How can a binder cover oily side chains without stranding the charges that lie among them? That is the problem posed by this site on a bacterial SnoaL-like domain-containing protein, where leucines and aromatic rings mingle with acids and arginines. Every effect on binding described here, like every structure, comes from computational prediction and not from measurement at the bench.

The target: MPPEDIVAGQLAAYNRRDLEQFLSYYADPVRLCSFPSGEELADLSGPAFRPRYQALFESSPNLRATVSSRITLGDIVIDEELVTGFMGDRTIQAVAIYQVGPDKIERVWFVDRGLAARDQRREEQQ

The starting binder, a nanobody: QVQLQESGGGLVQPGGSLRLSCAASGFTLNDFDMSWVRQAPGEGREWVSYILARGTKGYYADSVKGRFTIARDNVKNTLYLLMDSLKSDDTAVYYCARGSKFPKGYDSETGKVVWGQGTQVTVSS

Here is the predicted structure of the unmutated complex.
């Protein structure tokens, strides 16, 4: 199955809030990390993966992610996403980088453009 | 200003119980997702438990499920971790944390992680 079809499959399950089908697209364990630091997100990776997405789906009856931009190269898929209905009525933007194995997503990086870069710029400008 | 202070750690025998407290100041605890994370000597941080903003349902790592309970007291603005049936593998510094990265991004205003200084739990015979 092409990497982009696996990523599209988990997105469709996400938009149905179908936890078991969503999880079925991911390796066990899957590693979720911040980009560019590479720091593993202990609150999302490994044993946290199922309960955090369960909490998200239960709290977000109108959850909807749309992809505005997709880049595919080899086993890498990069999605620019707009997510609405997030944790109630929040809207968030995300860039997710997926590393896709033969049939499952093995690793994800979420682009962390805000905290570290903004805090460092603020410190340097002072 | 925004601070978290853990307490209630100590030395306990295997099979024993402890209650950890995390007093929050500078913000309303119920408005934020809250976590417990632990770090054993020479190891990375390991997620333990999670509770959503305004929620009552706790979520747990498999290693502690059935033994630990996360709870929130909104009157005292305090998060708790009730630990039962403690094992030597539970020996660690325990941190509470406000916020974490959410699946598929985060809100930069609410996505900042605030950590306490930790409380030591030692399970030893």
């Amino acid at each position: 199955m092409p990497p982009e079809d696996i990523v599209a499959g988990q997105l469709a399950a996400y938009n149905r809030r179908d936890l078991e089908q969503f999880l079925s697209y991911y390796a066990d364990p899957v590693r979720l990390c911040s980009f560019p630091s590479g720091e593993e997100l202990a609150d999302l990776s490994g044993p946290a993966f199922r309960p955090r997405y369960q909490a998200l789906f239960e709290s977000s009856p109108n959850l909807r992610a749309t992809v505005s931009s997709r880049i595919t190269l080899g086993d890498i898929v990069i999605d620019e996403e707009l997510v609405t209905g997030f944790m109630g009525d929040r809207t968030i933007q995300a860039v997710a980088i997926y590393q896709v194995g033969p049939d499952k997503i093995e690793r994800v990086w979420f682009v962390d453009r805000g905290l570290a870069a903004r805090d460092q710029r603020r410190e340097e400008q002072q | 200003q925004v601070q978290l202070q853990e307490s209630g750690g100590g030395l306990v025998q295997p099979g024993g119980s402890l209650r950890l407290s995390c007093a929050a100041s500078g913000f309303t605890l119920n408005d934020f997702d809250m976590s417990w994370v632990r770090q054993a000597p020479g190891e990375g941080r390991e997620w333990v438990s999670y509770i959503l903003a305004r929620g009552t349902k706790g979520y747990y790592a498999d290693s502690v499920k059935g033994r630990f309970t996360i709870a929130r007291d909104n009157v005292k603005n305090t998060l708790y971790l009730l630990m039962d049936s403690l094992k030597s593998d539970d020996t660690a510094v325990y941190y509470c944390a406000r916020g974490s990265k959410f699946p598929k991004g985060y809100d930069s205003e609410t996505g900042k992680v605030v950590w306490g200084q930790g409380t030591q739990v030692t399970v030893s015979s």

Numbering runs sequentially along each chain, not by an antibody scheme. Residues belong to the binder unless marked as the target's, and each candidate is built on the template, the best design so far.

At the outset, framework Trp47 and the CDR2 loop lie along the target's stretch from Asp43 to Glu58, much of it helical. CDR3 reaches among hydrophobic residues, and its Lys104 pairs with target Glu81.

## Candidate 1

Ser100 in CDR3 hydrogen-bonds to target Asp43 and Arg52, while Thr110 has no steady partner. Were the binder to carry p.Ser100Tyr + p.Thr110Tyr, how would it fare?

It is predicted to be on par with the template, which stays. Tyr100 rests against target Arg52 without the serine's hydrogen bonds, and Tyr110 remains free. The binder shifts and Asp33 pairs with target Arg90, perhaps offsetting the loss.

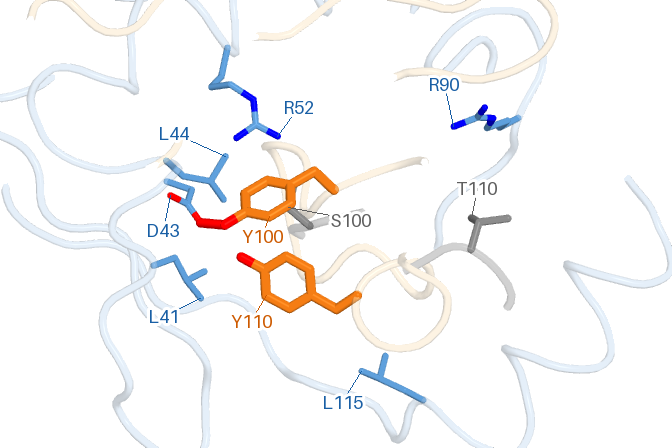
The edits p.Ser100Tyr + p.Thr110Tyr, with old side chains gray, new ones orange, and target residues including Asp43, Arg52 and Arg90 blue. Dashes in these pictures mark polar contacts in a single prediction; the description keeps to bonds found in a majority of the models.

## Candidate 2

Tyr50 in CDR2 leans on target Arg52, and Pro103 in CDR3 nestles among target Leu44, Tyr53 and Leu56. How would you characterise the impact of p.Tyr50Gln + p.Pro103Ala on the bound state?

The modelled bound state is destabilised, and the template stands. No reliable pose emerges, so the loss of two rings' packing surface is only a plausible explanation.

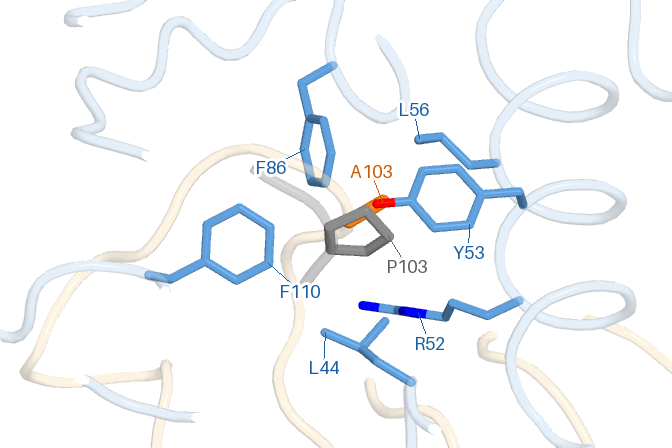
The edit p.Pro103Ala among target Leu44, Tyr53 and Leu56.

## Candidate 3

Tyr59 in CDR2 covers target Pro51, Gln54 and Ala55 and hydrogen-bonds to target Glu58; Glu109 in CDR3 has no lasting contact. Does p.Tyr59His + p.Glu109Lys render the binder less effective?

No, it is predicted to be far more effective, and becomes the template. His59 keeps the hydrogen bond and sits against target Ala55 and Glu58, while Lys109 finds no partner. Tyr50 gains target Pro51, though Lys57 loses its salt bridge to target Glu58. The smaller ring may fit the helix better, or the charge reversal may suit an acidic target.

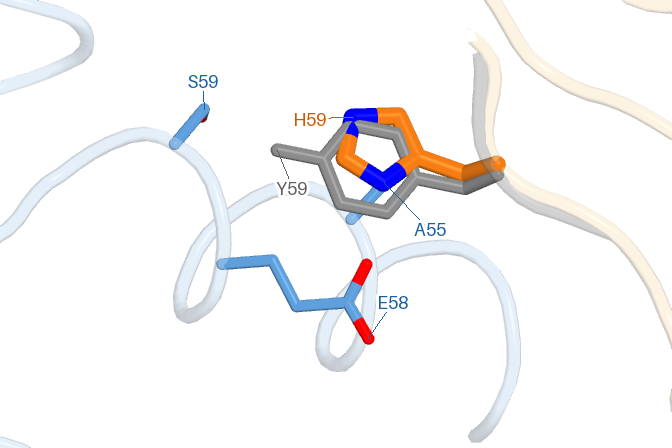
The edit p.Tyr59His beside target Ala55, Glu58 and Ser59, with the old binder laid onto the new pose.

## Candidate 4

Leu52 in CDR2 touches target Ala55 and Met87, and Ser100 now bonds to target Asp43 through both backbone and side chain. How would a binder carrying p.Leu52Ile + p.Ser100Lys compare?

It is expected to bind far worse, and is dropped. Its placement is too uncertain to read contacts. Lysine might seem a match for the aspartate, but it is long and could be repelled by target Arg52; isoleucine's branching may also fit poorly.

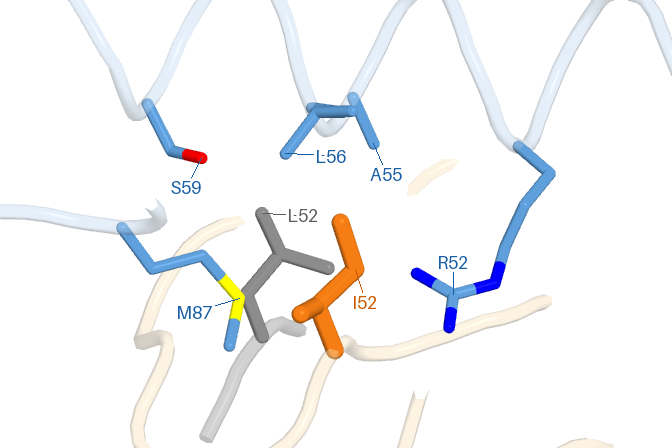
The edit p.Leu52Ile near target Ala55, Leu56 and Met87.

## Candidate 5

His59 hydrogen-bonds to target Glu58, while Gly105 in CDR3 only grazes target Ile92, Ala94 and Arg113. What does p.His59Trp + p.Gly105Ile do to the bound state?

The prediction is a less stable complex, so neither edit is kept. Trp59 spreads over target Gln54, Ala55 and Glu58 without the hydrogen bond, and Ile105 meets target Phe86 and Ile92. The added packing may not repay the lost bond or glycine's flexibility.

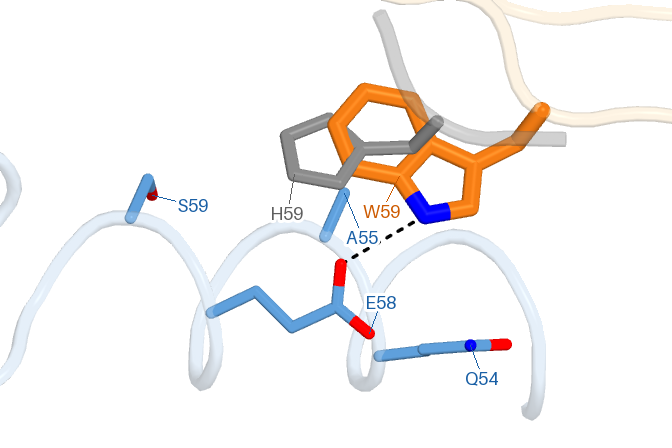
The edit p.His59Trp beside target Gln54, Ala55 and Glu58.

## Candidate 6

In this template, Tyr50 lies against target Pro51 and Arg52, and Pro103 against target Phe86. Does p.Tyr50Asp + p.Pro103Leu make the binder less effective?

Yes, it is predicted to be far less effective, and is discarded. Without a trustworthy pose, contacts cannot say why. Aspartate offers the arginine a charge but lacks a ring's broad face, and removing proline may loosen CDR3.

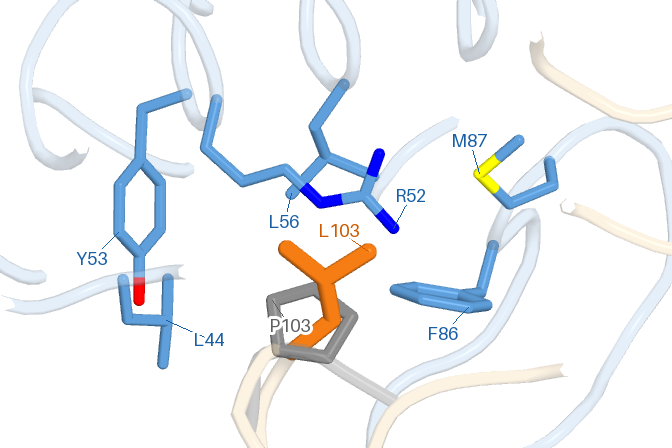
The edit p.Pro103Leu among target Leu44, Leu56 and Phe86.

## Candidate 7

His59 and Ser100 each hydrogen-bond to an acid, target Glu58 and Asp43 respectively. Were the binder to carry p.His59Tyr + p.Ser100Phe, how would it fare?

Its computed binding is far worse, and the template holds. No dependable arrangement is found. Phenylalanine has no hydroxyl to offer the aspartate, which may matter, but the return to Tyr59 could contribute too.

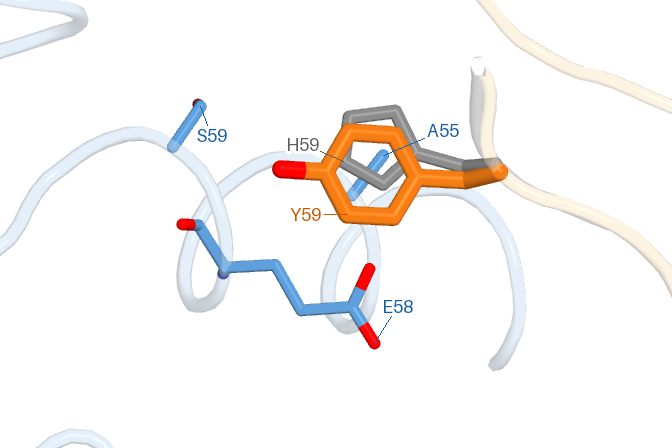
The edit p.His59Tyr near target Ala55, Glu58 and Ser59, with the variant laid onto the earlier design's pose.

## Candidate 8

The same two residues, bonded to target Glu58 and Asp43, change again. How would you characterise the impact of p.His59Tyr + p.Ser100His?

The bound state is predicted to be destabilised, and the edits are set aside. Tyr59 touches target Glu58 without bonding, His100 merely brushes target Asp43 and Arg52, and Trp47 and Tyr50 lose some packing. Giving up hydrogen bonds to both acids is a likely cost.

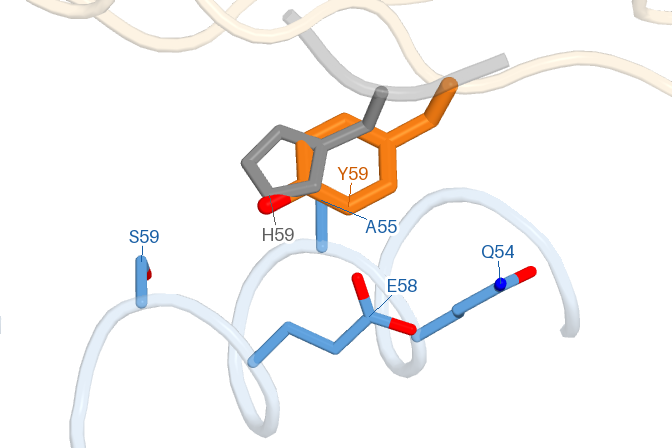
The edit p.His59Tyr beside target Gln54, Ala55 and Glu58.

## Candidate 9

Arg54 in CDR2 sits near the like charge of target Arg90, and Lys101 in CDR3 has no steady contact in this template. Does p.Arg54Ser + p.Lys101Ile render the binder less effective?

Yes, modelled binding weakens, so the template remains. Ser54 is unengaged, and Ile101 makes a backbone hydrogen bond to target Arg52. The binder shifts: Asp33 trades target Arg52 for Arg90, and Trp47 leaves target Ala42 and Pro47. This rearrangement may outweigh any relief from repulsion.

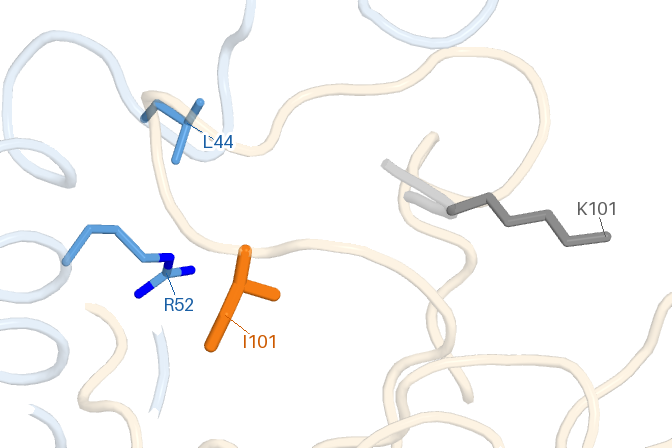
The edit p.Lys101Ile near target Leu44 and Arg52, with the old binder laid onto the new pose.

## Candidate 10

Arg54 still faces target Arg90, while Gly99 in CDR3 scarcely reaches target Asp43. How would the binder fare with p.Arg54Gly + p.Gly99Ser?

It is expected to bind about as well, leaving the template unchanged. Gly54 has no steady partner, Ser99 skims target Asp43 and Arg52, and Asp107 and Lys109 gain contacts at target Gly114. Removing the like-charge pair again brings no net gain, suggesting it is a small burden.

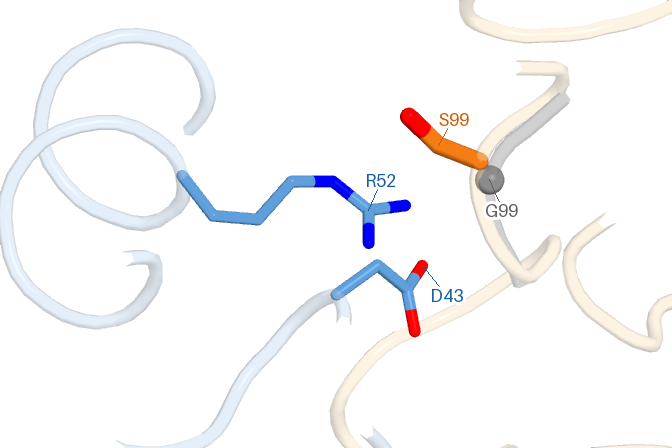
The edit p.Gly99Ser beside target Asp43 and Arg52.

## Candidate 11

Ser108 in CDR3 hydrogen-bonds to target Asp112, and Arg54 neighbours target Arg90. What impact does p.Arg54Lys + p.Ser108Asn have on the bound state?

Its computed stability is essentially unaltered, and the edits are not adopted. Lys54 has only glancing contact with target Arg90, as does Asn108 with target Asp119. The lost hydrogen bond may be dispensable, or balanced by eased repulsion.

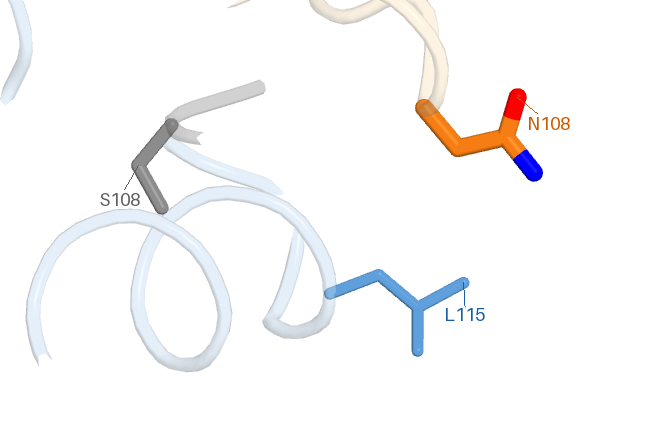
The edit p.Ser108Asn near target Leu115, with the old binder laid onto the new pose.

## Candidate 12

His59 rests on target Ala55 and Glu58, and Gly105 lies at the fringe of target Ile92, Ala94 and Arg113. Is the binder less effective with p.His59Tyr + p.Gly105Glu?

Yes, by prediction it is, and the template stays. Yet Tyr59 hydrogen-bonds to target Glu58, while Glu105 touches target Phe86 and forms a salt bridge with target Arg90. These contacts do not explain the decline, though Trp47 losing target Ala42 and Val113 losing target Asp43 might.

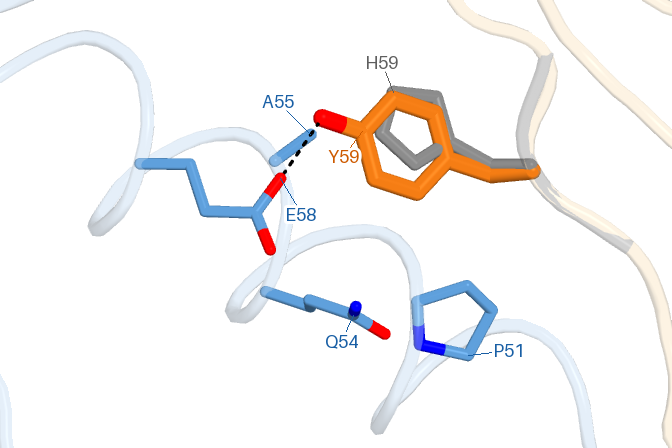
The edit p.His59Tyr beside target Gln54, Ala55 and Glu58, with the old binder laid onto the new pose.

## Candidate 13

Tyr50 covers target Pro51 and Arg52, and Ser100 bonds to target Asp43. Were the binder to carry p.Tyr50Phe + p.Ser100Thr, how would it compare?

It is predicted to bind far worse, and is dropped. Phe50 keeps the packing, but Thr100 lies against target Arg52 with no bonds to target Asp43. Asp33 loses its salt bridge to target Arg52, and His59 its bond to target Glu58. Even conservative edits, it seems, can unravel a polar network.

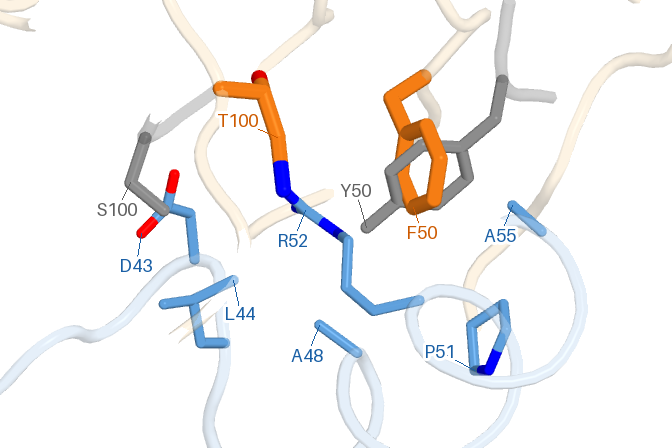
The edits p.Tyr50Phe + p.Ser100Thr near target Asp43, Pro51 and Arg52.

## Candidate 14

Gly99 hardly meets target Asp43, while Val113, also in CDR3, contacts target Ala42 and Asp43. How would you characterise the impact of p.Gly99Leu + p.Val113Leu?

The modelled bound state is greatly stabilised, and this becomes the template. Leu99 lies against target Arg52 and Leu113 against target Asp43. Leu52 and His59 both reach target Ser59, although Trp47 gives up target Pro51 and Pro47. The leucines may fill space around the bonds made by Ser100 and shelter them from water, but neither can be credited alone.

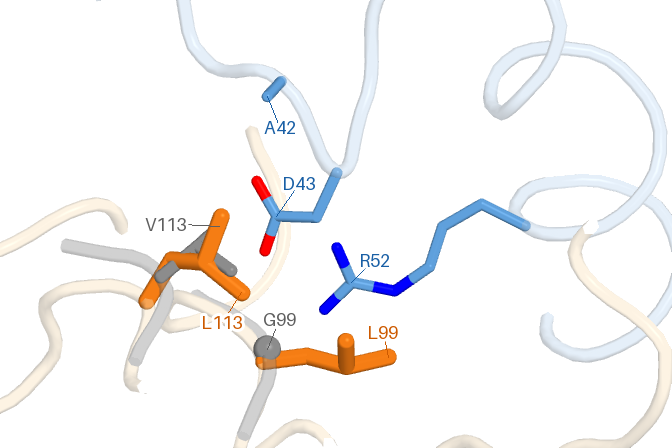
The edits p.Gly99Leu + p.Val113Leu beside target Ala42, Asp43 and Arg52.

## Candidate 15

His59 now bonds to target Glu58 and Ser59, and Leu99 leans on target Arg52. Does p.His59Tyr + p.Leu99Ser render the binder less effective?

Yes, far less effective in the prediction, so the template is retained. Tyr59 bonds to target Glu58 but not Ser59, and the binder's Ser99 only grazes target Asp43 and Arg52. Losing both a hydrogen bond and the leucine's cover probably contributes.

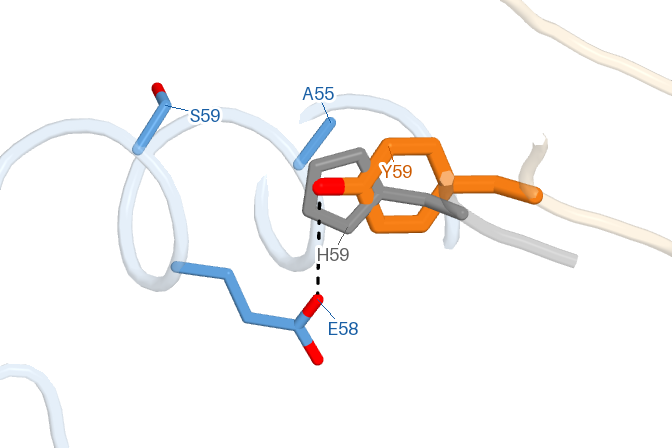
The edit p.His59Tyr near target Ala55, Glu58 and Ser59.

## What the target wants

The best design is candidate 14, predicted to bind far better than the start. It carries p.Tyr59His + p.Gly99Leu + p.Glu109Lys + p.Val113Leu, and its interface is modelled with confidence.

Its sequence: QVQLQESGGGLVQPGGSLRLSCAASGFTLNDFDMSWVRQAPGEGREWVSYILARGTKGHYADSVKGRFTIARDNVKNTLYLLMDSLKSDDTAVYYCARLSKFPKGYDSKTGKLVWGQGTQVTVSS

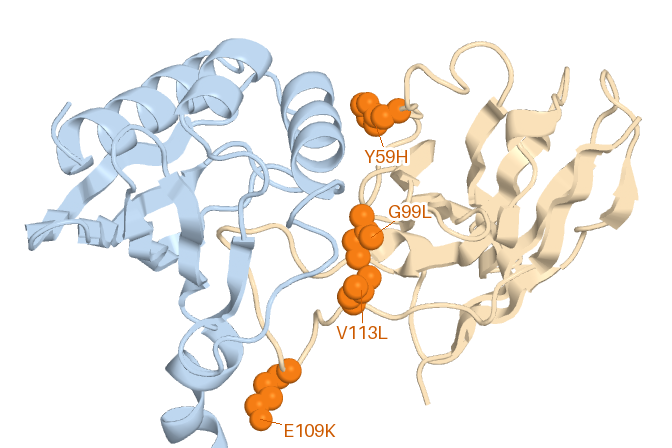
The whole final complex, with the target pale blue, the binder pale orange, and side chains that differ from the start as orange spheres.

The predictions favor compact polar contacts flanked by hydrophobic packing. Around target Asp43 and Arg52, that means a small hydrogen-bonding Ser100, an acidic Asp33, an aromatic Tyr50, and leucines at 99 and 113. At target Glu58 and Ser59 they favor His59: every candidate replacing it fares worse, though always alongside another edit.

Further along CDR3, Phe102 sits among target Leu44, Tyr53 and Leu56, Lys104 pairs with target Glu81, and Tyr106 covers target Ser34 and Leu41. These positions and Trp47 are never edited, so their value is inferred from contacts alone. Positions 54 and 108 appear more tolerant.

The predictions discourage edit pairs that replace Tyr50 or Pro103, enlarge Gly105, or disturb Ser100, where only tyrosine breaks even, in a shifted pose of the starting design. They favor adding packing beside the existing hydrogen bonds while leaving those bonds intact.